Interviewer: The target is a Nudix hydrolase domain-containing protein, with this sequence: MAAPNGSRCFTWNSPGHISPMTVRPVVKRTARAVLLDGDDLILIKRTKPGVDPYWVTPGGGVEPEDETVVDALHREVHEELGAKIVDVVPCFVDTVEHIGEDGGATGVKVQHFFVCRLESMDIGLRHGPEIEEPCGEYEIVHVPFTRVGIASVHLVPLSLRHYLDGNIEGVRAMHAPDLG

The starting design is a 72-residue minibinder: MLSDLLKGYDDSITNEEKVQIAIDVIEDHYPGKKFEIVSVEIRPEFSQVLVRFLEGGKELVITVARGSKLDQ

The two are predicted to dock like this:
């Protein structure tokens, strides 16, 4: 049902509850790239002692020097891949509850995912803590951006894997300028 | 213990929080652009918020997950 006030803020009923809406504070944000290079998705393969390999999207935590979440995205992609990206569009958000240590502050960690296209990549320009980590392997890989391709790797987080599995065509459409 | 629908997902983030997060994402990425919420679809694993920008009429879907326990 459309909001009766025309405001961008609306209230909706959850089954079984009529209570004031509460929104917990966001205590951490990350910015990650669903980074497309033609028909491929660019991922980072991580290998750590005692853990099966897993694949993550490029990205990382928003830092105080970042003015926006997208600024953090550009910084992280440049640090981890030596890459520049274009056509950044928000698509998916993963949310995780944060329970404070010893009953401390509780809130929400928000992972922002943006579909974007690779403009350029120069691995010689990579820098930052992840390049200098002494243990753990870090490999840039291209995976076909298809259900089969995404299913072929252990993509983390699980919510992103499920999102992409169900939304390949929708994600591609975000970059289609409707040149029809 | 958990049903297959909840496997690997954290059910502690409310639907109100997820819708507000989607709105915040749009406002942060497109500052000053006017938009309307066209629809909100609530599913066990995802909330999908469809917005339409008043200038140009372009639509965008923001999908918000219930969180992944396996990402810890």

Where do they meet?

Designer: The binder's third strand pairs with the target's strand from Cys91 to Thr95. Its second helix covers target Pro90, Val93 and Val110, while its loops reach toward target Arg24, Glu97 and Leu158. Every structure and binding effect here is a model's prediction, untested by experiment.

Interviewer: The first step changes the binder's valine 19 to tryptophan, threonine 63 to phenylalanine and serine 68 to lysine. What happens?

Designer: It scores far below the start, which remains the working design. Trp19 loses valine's contact with target Phe10, and Lys68 leaves target Leu158. Phe63 keeps the strand pairing and reaches target Asn167, but the binder shifts. The larger side chains may fit poorly, though none can be blamed alone.

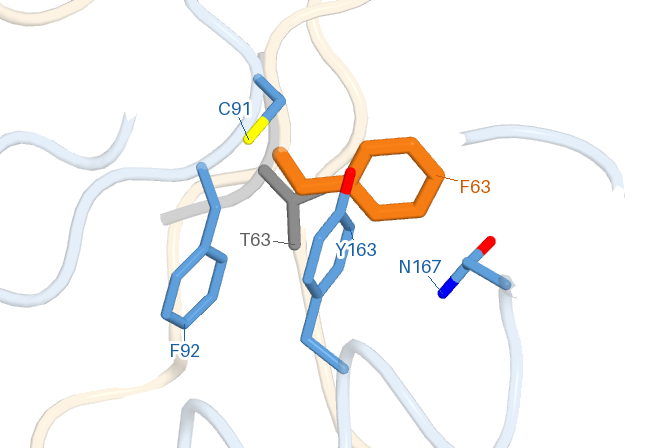
Threonine 63 to phenylalanine near target Cys91, Phe92, Tyr163 and Asn167, with the old side chain gray, the new orange and the target blue. Throughout, dashed lines are the polar contacts of just the one model drawn; the description keeps to bonds found in a majority of the models.

Interviewer: What about glutamate 27 to lysine, tyrosine 30 to leucine and leucine 60 to valine?

Designer: That ranks lower and is dropped. Reversing the charge at 27 removes a salt bridge to target Arg8, and Leu30 loses the tyrosine's contact with target Pro90. Either could matter. Position 60 only grazes the target before and after.

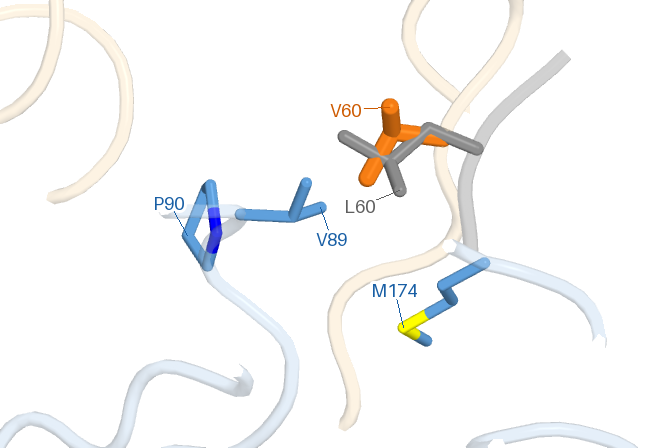
Leucine 60 to valine, with target Val89, Pro90 and Met174.

Interviewer: And aspartate 10 to tyrosine alone?

Designer: It ranks about level, so the start stays. A likely repulsion from target Glu97 disappears, but the tyrosine finds no lasting partner, and binder Ser12 and Ile13 lose their contacts with that glutamate. The effects may cancel.

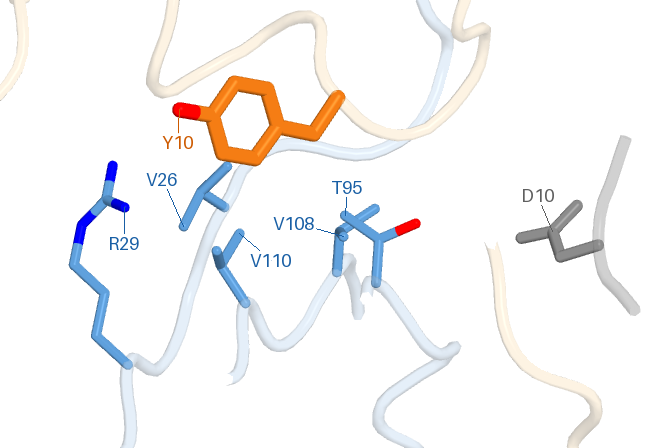
Aspartate 10 to tyrosine, with the old binder laid onto the new pose near target Val26, Thr95, Val108 and Val110.

Interviewer: Next come isoleucine 13 to valine, asparagine 15 to phenylalanine and isoleucine 42 to leucine.

Designer: The trio is predicted to boost binding and becomes the working design. The smaller Val13 keeps only target Thr95, Phe15 meets target Phe10 and Trp12, and Leu42 gains a backbone hydrogen bond to target Arg8. The whole binder also shifts, so the credit can't be assigned.

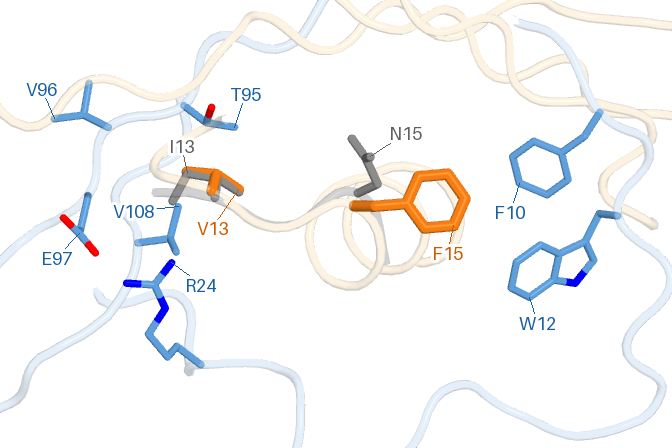
Isoleucine 13 to valine and asparagine 15 to phenylalanine, with target Phe10, Trp12, Thr95, Glu97 and Val108.

Interviewer: How about threonine 63 to aspartate, glycine 67 to serine and lysine 69 to histidine?

Designer: This is a much poorer predicted binder, and it is discarded. Ser67 adds hydrogen bonds to target Asp94 and Thr95, while position 69 stays marginal. Asp63 keeps the strand pairing but loses target Phe92. Placing a charge beside that aromatic surface may cost more than the new bonds repay.

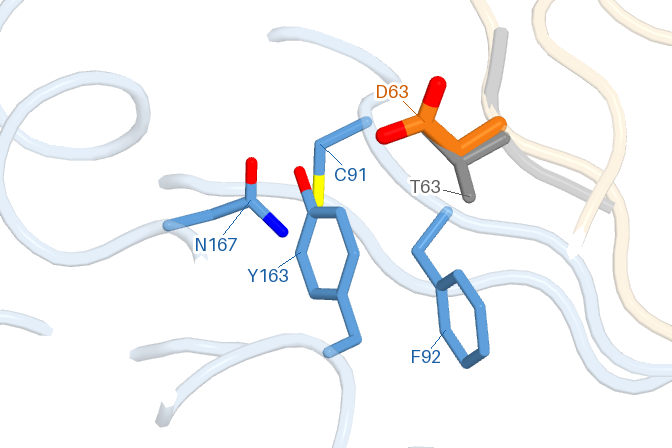
Threonine 63 to aspartate, with target Cys91, Phe92, Tyr163 and Asn167.

Interviewer: Take aspartate 4 to glycine, glycine 8 to asparagine and phenylalanine 15 to tryptophan.

Designer: It scores below the working design, which stands. Trp15 touches target Phe10 and Trp12 just as phenylalanine does, and positions 4 and 8 have little direct contact. Binder Leu5 and Lys7 lose their hydrogen bonds to target Arg8. Glycine might loosen the first helix, but the contacts leave the cause open.

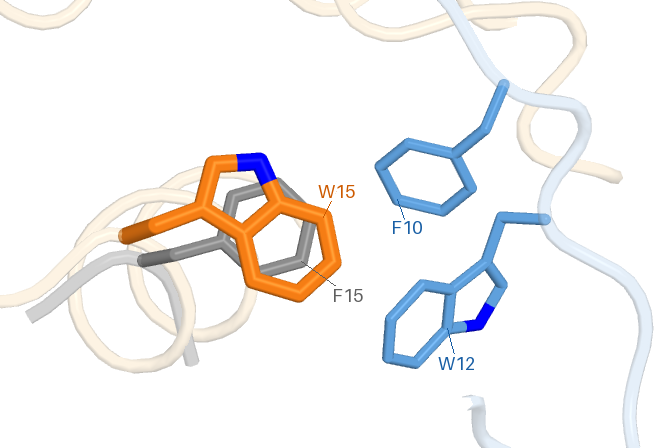
Phenylalanine 15 to tryptophan, with target Phe10 and Trp12.

Interviewer: What follows from phenylalanine 15 to leucine, isoleucine 37 to proline and alanine 65 to proline?

Designer: The variant ranks far lower and is set aside. It has no reliable placement on the target, so only the old contacts can guide us. Ala65 pairs with target Val93 through its backbone, and Ile37 rests on target Trp12. Both sit in strands, which proline, lacking an amide hydrogen, plausibly disrupts.

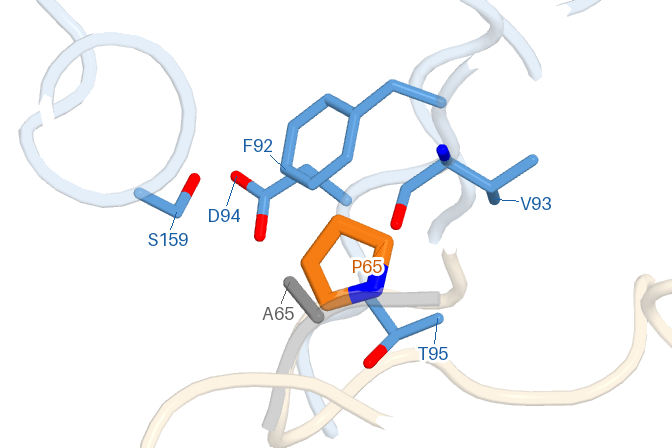
Alanine 65 to proline, with the variant laid onto the earlier pose beside target Phe92, Val93, Asp94 and Thr95.

Interviewer: Now lysine 18 to arginine, serine 47 to valine and isoleucine 62 to leucine?

Designer: These are predicted to improve binding, and all are kept. Leu62 extends isoleucine's contact with target Pro90 to Cys91 and Val93, suggesting a better fit along that hydrophobic strand. Arg18 only brushes target Thr95, like the lysine. Val47 makes no steady contact, though valine may favor the binder's own strand.

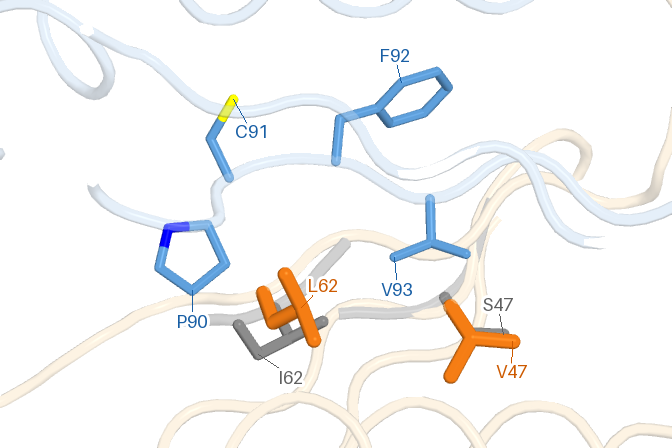
Isoleucine 62 to leucine and serine 47 to valine, with target Pro90, Cys91, Phe92 and Val93.

Interviewer: Consider aspartate 10 to histidine, histidine 29 to glutamate and tyrosine 30 to isoleucine.

Designer: They score far below the working design and aren't kept. His29 lies against target Val88, Pro90 and Phe114 and hydrogen-bonds to Val88's backbone, whereas glutamate retains only Phe114. Ile30 loses target Pro90, and position 10 has no stable partner either way. This largely nonpolar patch seems to prefer the two rings.

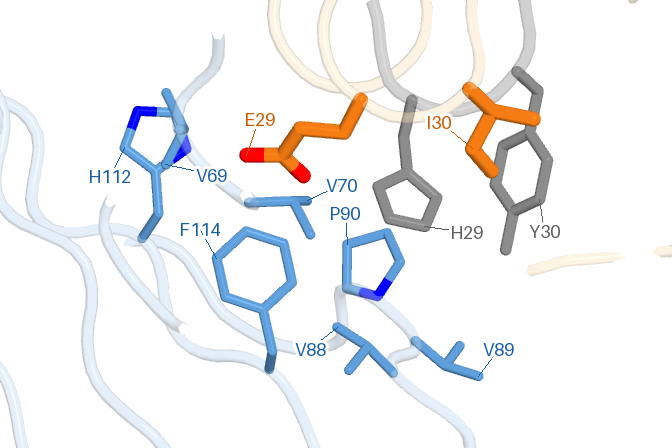
Histidine 29 to glutamate and tyrosine 30 to isoleucine, with target Val88, Pro90 and Phe114.

Interviewer: What of glutamine 20 to leucine, alanine 65 to glutamate and aspartate 71 to glutamate?

Designer: The set is predicted to diminish binding sharply and is dropped, with no trustworthy bound structure emerging. In the working design, Gln20 has no steady contact and Asp71 sits near the like-charged target Asp94. Ala65 fits against target Phe92 and Asp94, where glutamate could bring both crowding and repulsion, making it my main suspect.

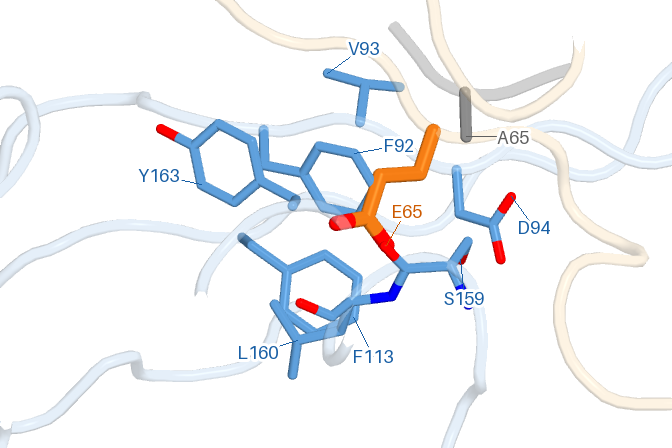
Alanine 65 to glutamate, with the variant laid onto the earlier pose near target Phe92, Asp94, Ser159 and Tyr163.

Interviewer: And phenylalanine 15 to asparagine by itself?

Designer: Restoring the original residue gives a better predicted binder and a new working design. By now Phe15 only skims target Trp12, and asparagine makes no lasting contact. The binder resettles, with Asp10 meeting target Val96 and Asp71 hydrogen-bonding to the backbone of target Leu158. So the ring is a liability here, and the earlier gain may have come from its companion substitutions.

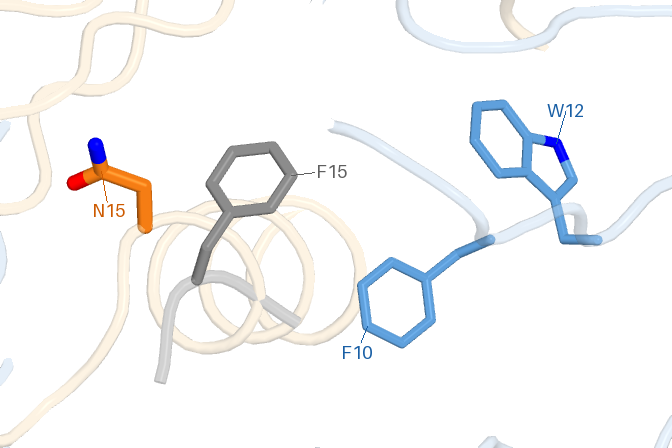
Phenylalanine 15 to asparagine, with target Phe10 and Trp12.

Interviewer: How do isoleucine 37 to valine and valine 61 to isoleucine fare?

Designer: The ranking hardly moves, and neither is adopted. The shorter Val37 loses target Trp12, while Ile61, like valine, only grazes target Pro90, Cys91 and Met174. Binder Val25 also slips off Pro90 without evident cost.

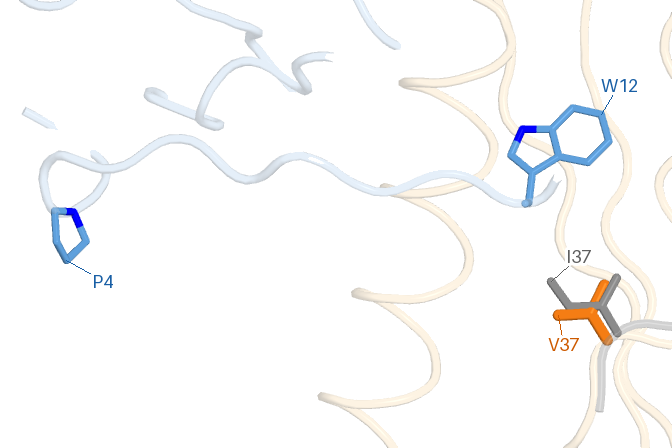
Isoleucine 37 to valine, with target Pro4 and Trp12.

Interviewer: Suppose isoleucine 37 to valine comes with glutamate 59 to tryptophan?

Designer: It scores about even, leaving the working design unchanged. Neither residue at 59 engages the target, and Val37 again loses target Trp12. Together, these steps suggest that contact is dispensable.

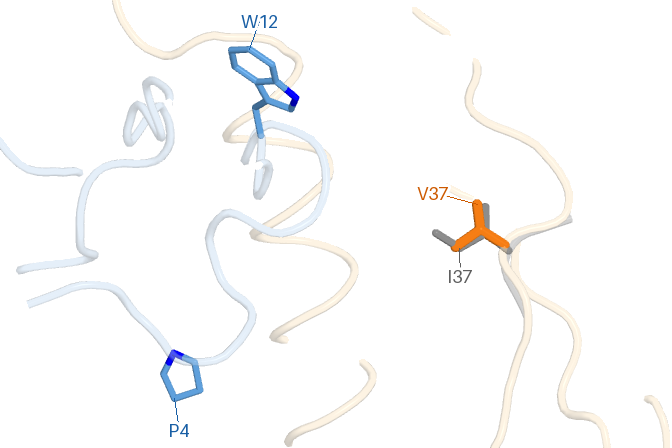
Isoleucine 37 to valine in this variant, beside target Pro4 and Trp12.

Interviewer: Then glutamate 16 to asparagine and serine 68 to phenylalanine?

Designer: The pair ranks higher and is carried forward. Asn16 settles against target Trp12, where glutamate has no steady contact. Phe68 covers target Leu158, a natural hydrophobic partner, whereas serine merely brushes target Val96. Binder Ser12 also gains a hydrogen bond to target Arg24. Either substitution could be responsible.

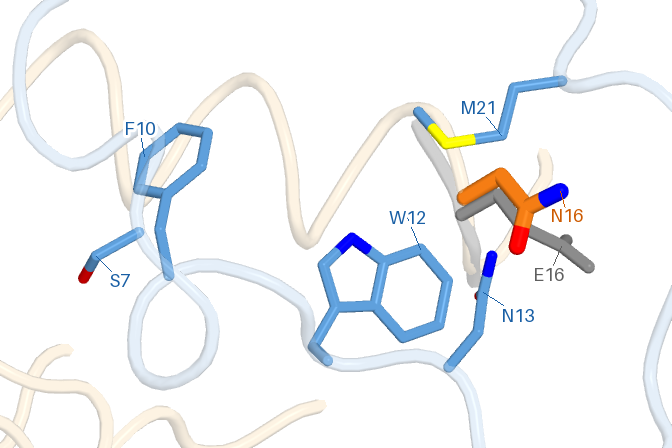
Glutamate 16 to asparagine, with target Phe10, Trp12 and Met21.

Interviewer: What about asparagine 16 to arginine, arginine 66 to lysine and aspartate 71 to alanine?

Designer: That is predicted to bind far worse and is discarded. Arg16 loses target Trp12, and Lys66 gives up only faint contacts. Ala71 loses target Val156 and Pro157, and its methyl group cannot replace aspartate's hydrogen bond to the Leu158 backbone. The binder shifts, weakening its contacts with target Arg24 and Glu97, so several losses probably add up.

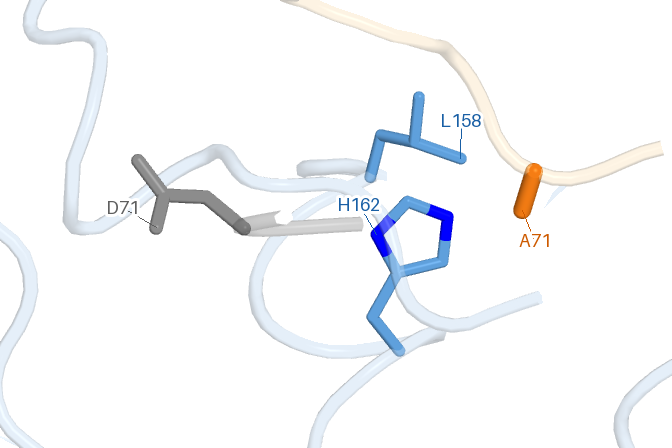
Aspartate 71 to alanine, with the old binder laid onto the new pose near target Leu158 and His162.

Interviewer: And leucine 54 to lysine, phenylalanine 68 to serine and aspartate 71 to glutamate?

Designer: Predicted binding is essentially unchanged, so the working design stays. Position 54 makes no steady contact either way. Ser68 loses target Leu158, but Glu71 lies against it and preserves the backbone hydrogen bond. Either glutamate compensates or Phe68 contributes little. Glutamate's tolerance here also points away from it in the earlier set containing Glu65.

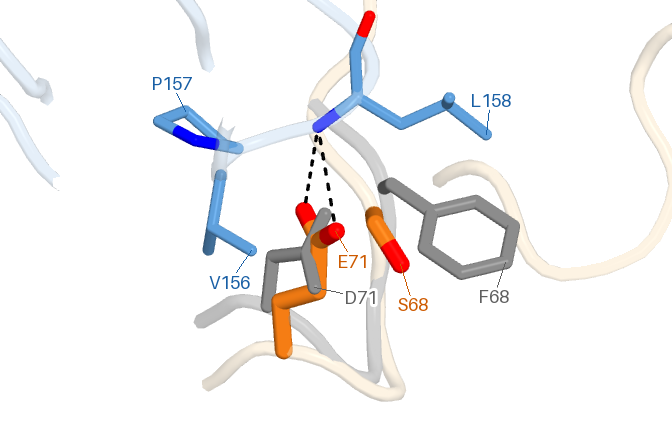
Aspartate 71 to glutamate and phenylalanine 68 to serine, with target Val156, Pro157 and Leu158.

Interviewer: Which design comes out best overall?

Designer: The working design, which ranks far above the start and has a confidently predicted interface. It carries isoleucine 13 to valine, glutamate 16 to asparagine, lysine 18 to arginine, isoleucine 42 to leucine, serine 47 to valine, isoleucine 62 to leucine and serine 68 to phenylalanine.

Its sequence is: MLSDLLKGYDDSVTNNERVQIAIDVIEDHYPGKKFEIVSVELRPEFVQVLVRFLEGGKELVLTVARGFKLDQ

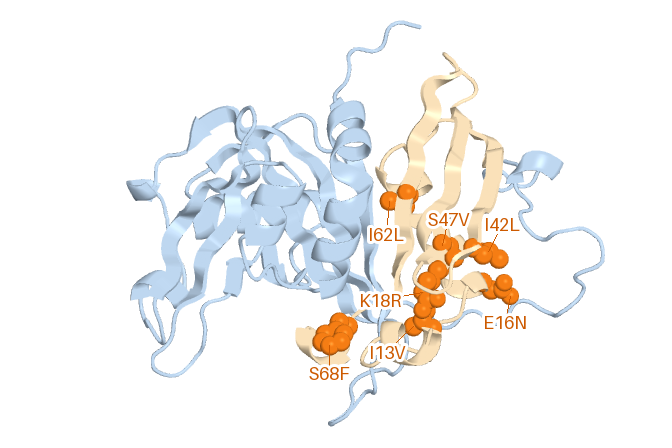
The final complex, with the target pale blue, the binder pale orange and side chains that differ from the start as orange spheres.

Interviewer: So what does this target want from a binder?

Designer: The predictions favor a strand paired with target Cys91 to Thr95, carrying leucine at binder position 62 and small, uncharged residues at 63 and 65. They favor the rings of binder His29 and Tyr30 over target Pro90, and an acidic residue at 71 to accept a hydrogen bond from target Leu158's backbone. Binder Ser12 and Glu17 supply polar contacts to target Arg24, and asparagine appears to suit positions 15 and 16.

They argue against prolines in the strands, bulk or charge at 63 and 65, and phenylalanine at 15. Only that last preference is isolated by a single substitution; the others are inferred from grouped changes and modelled contacts.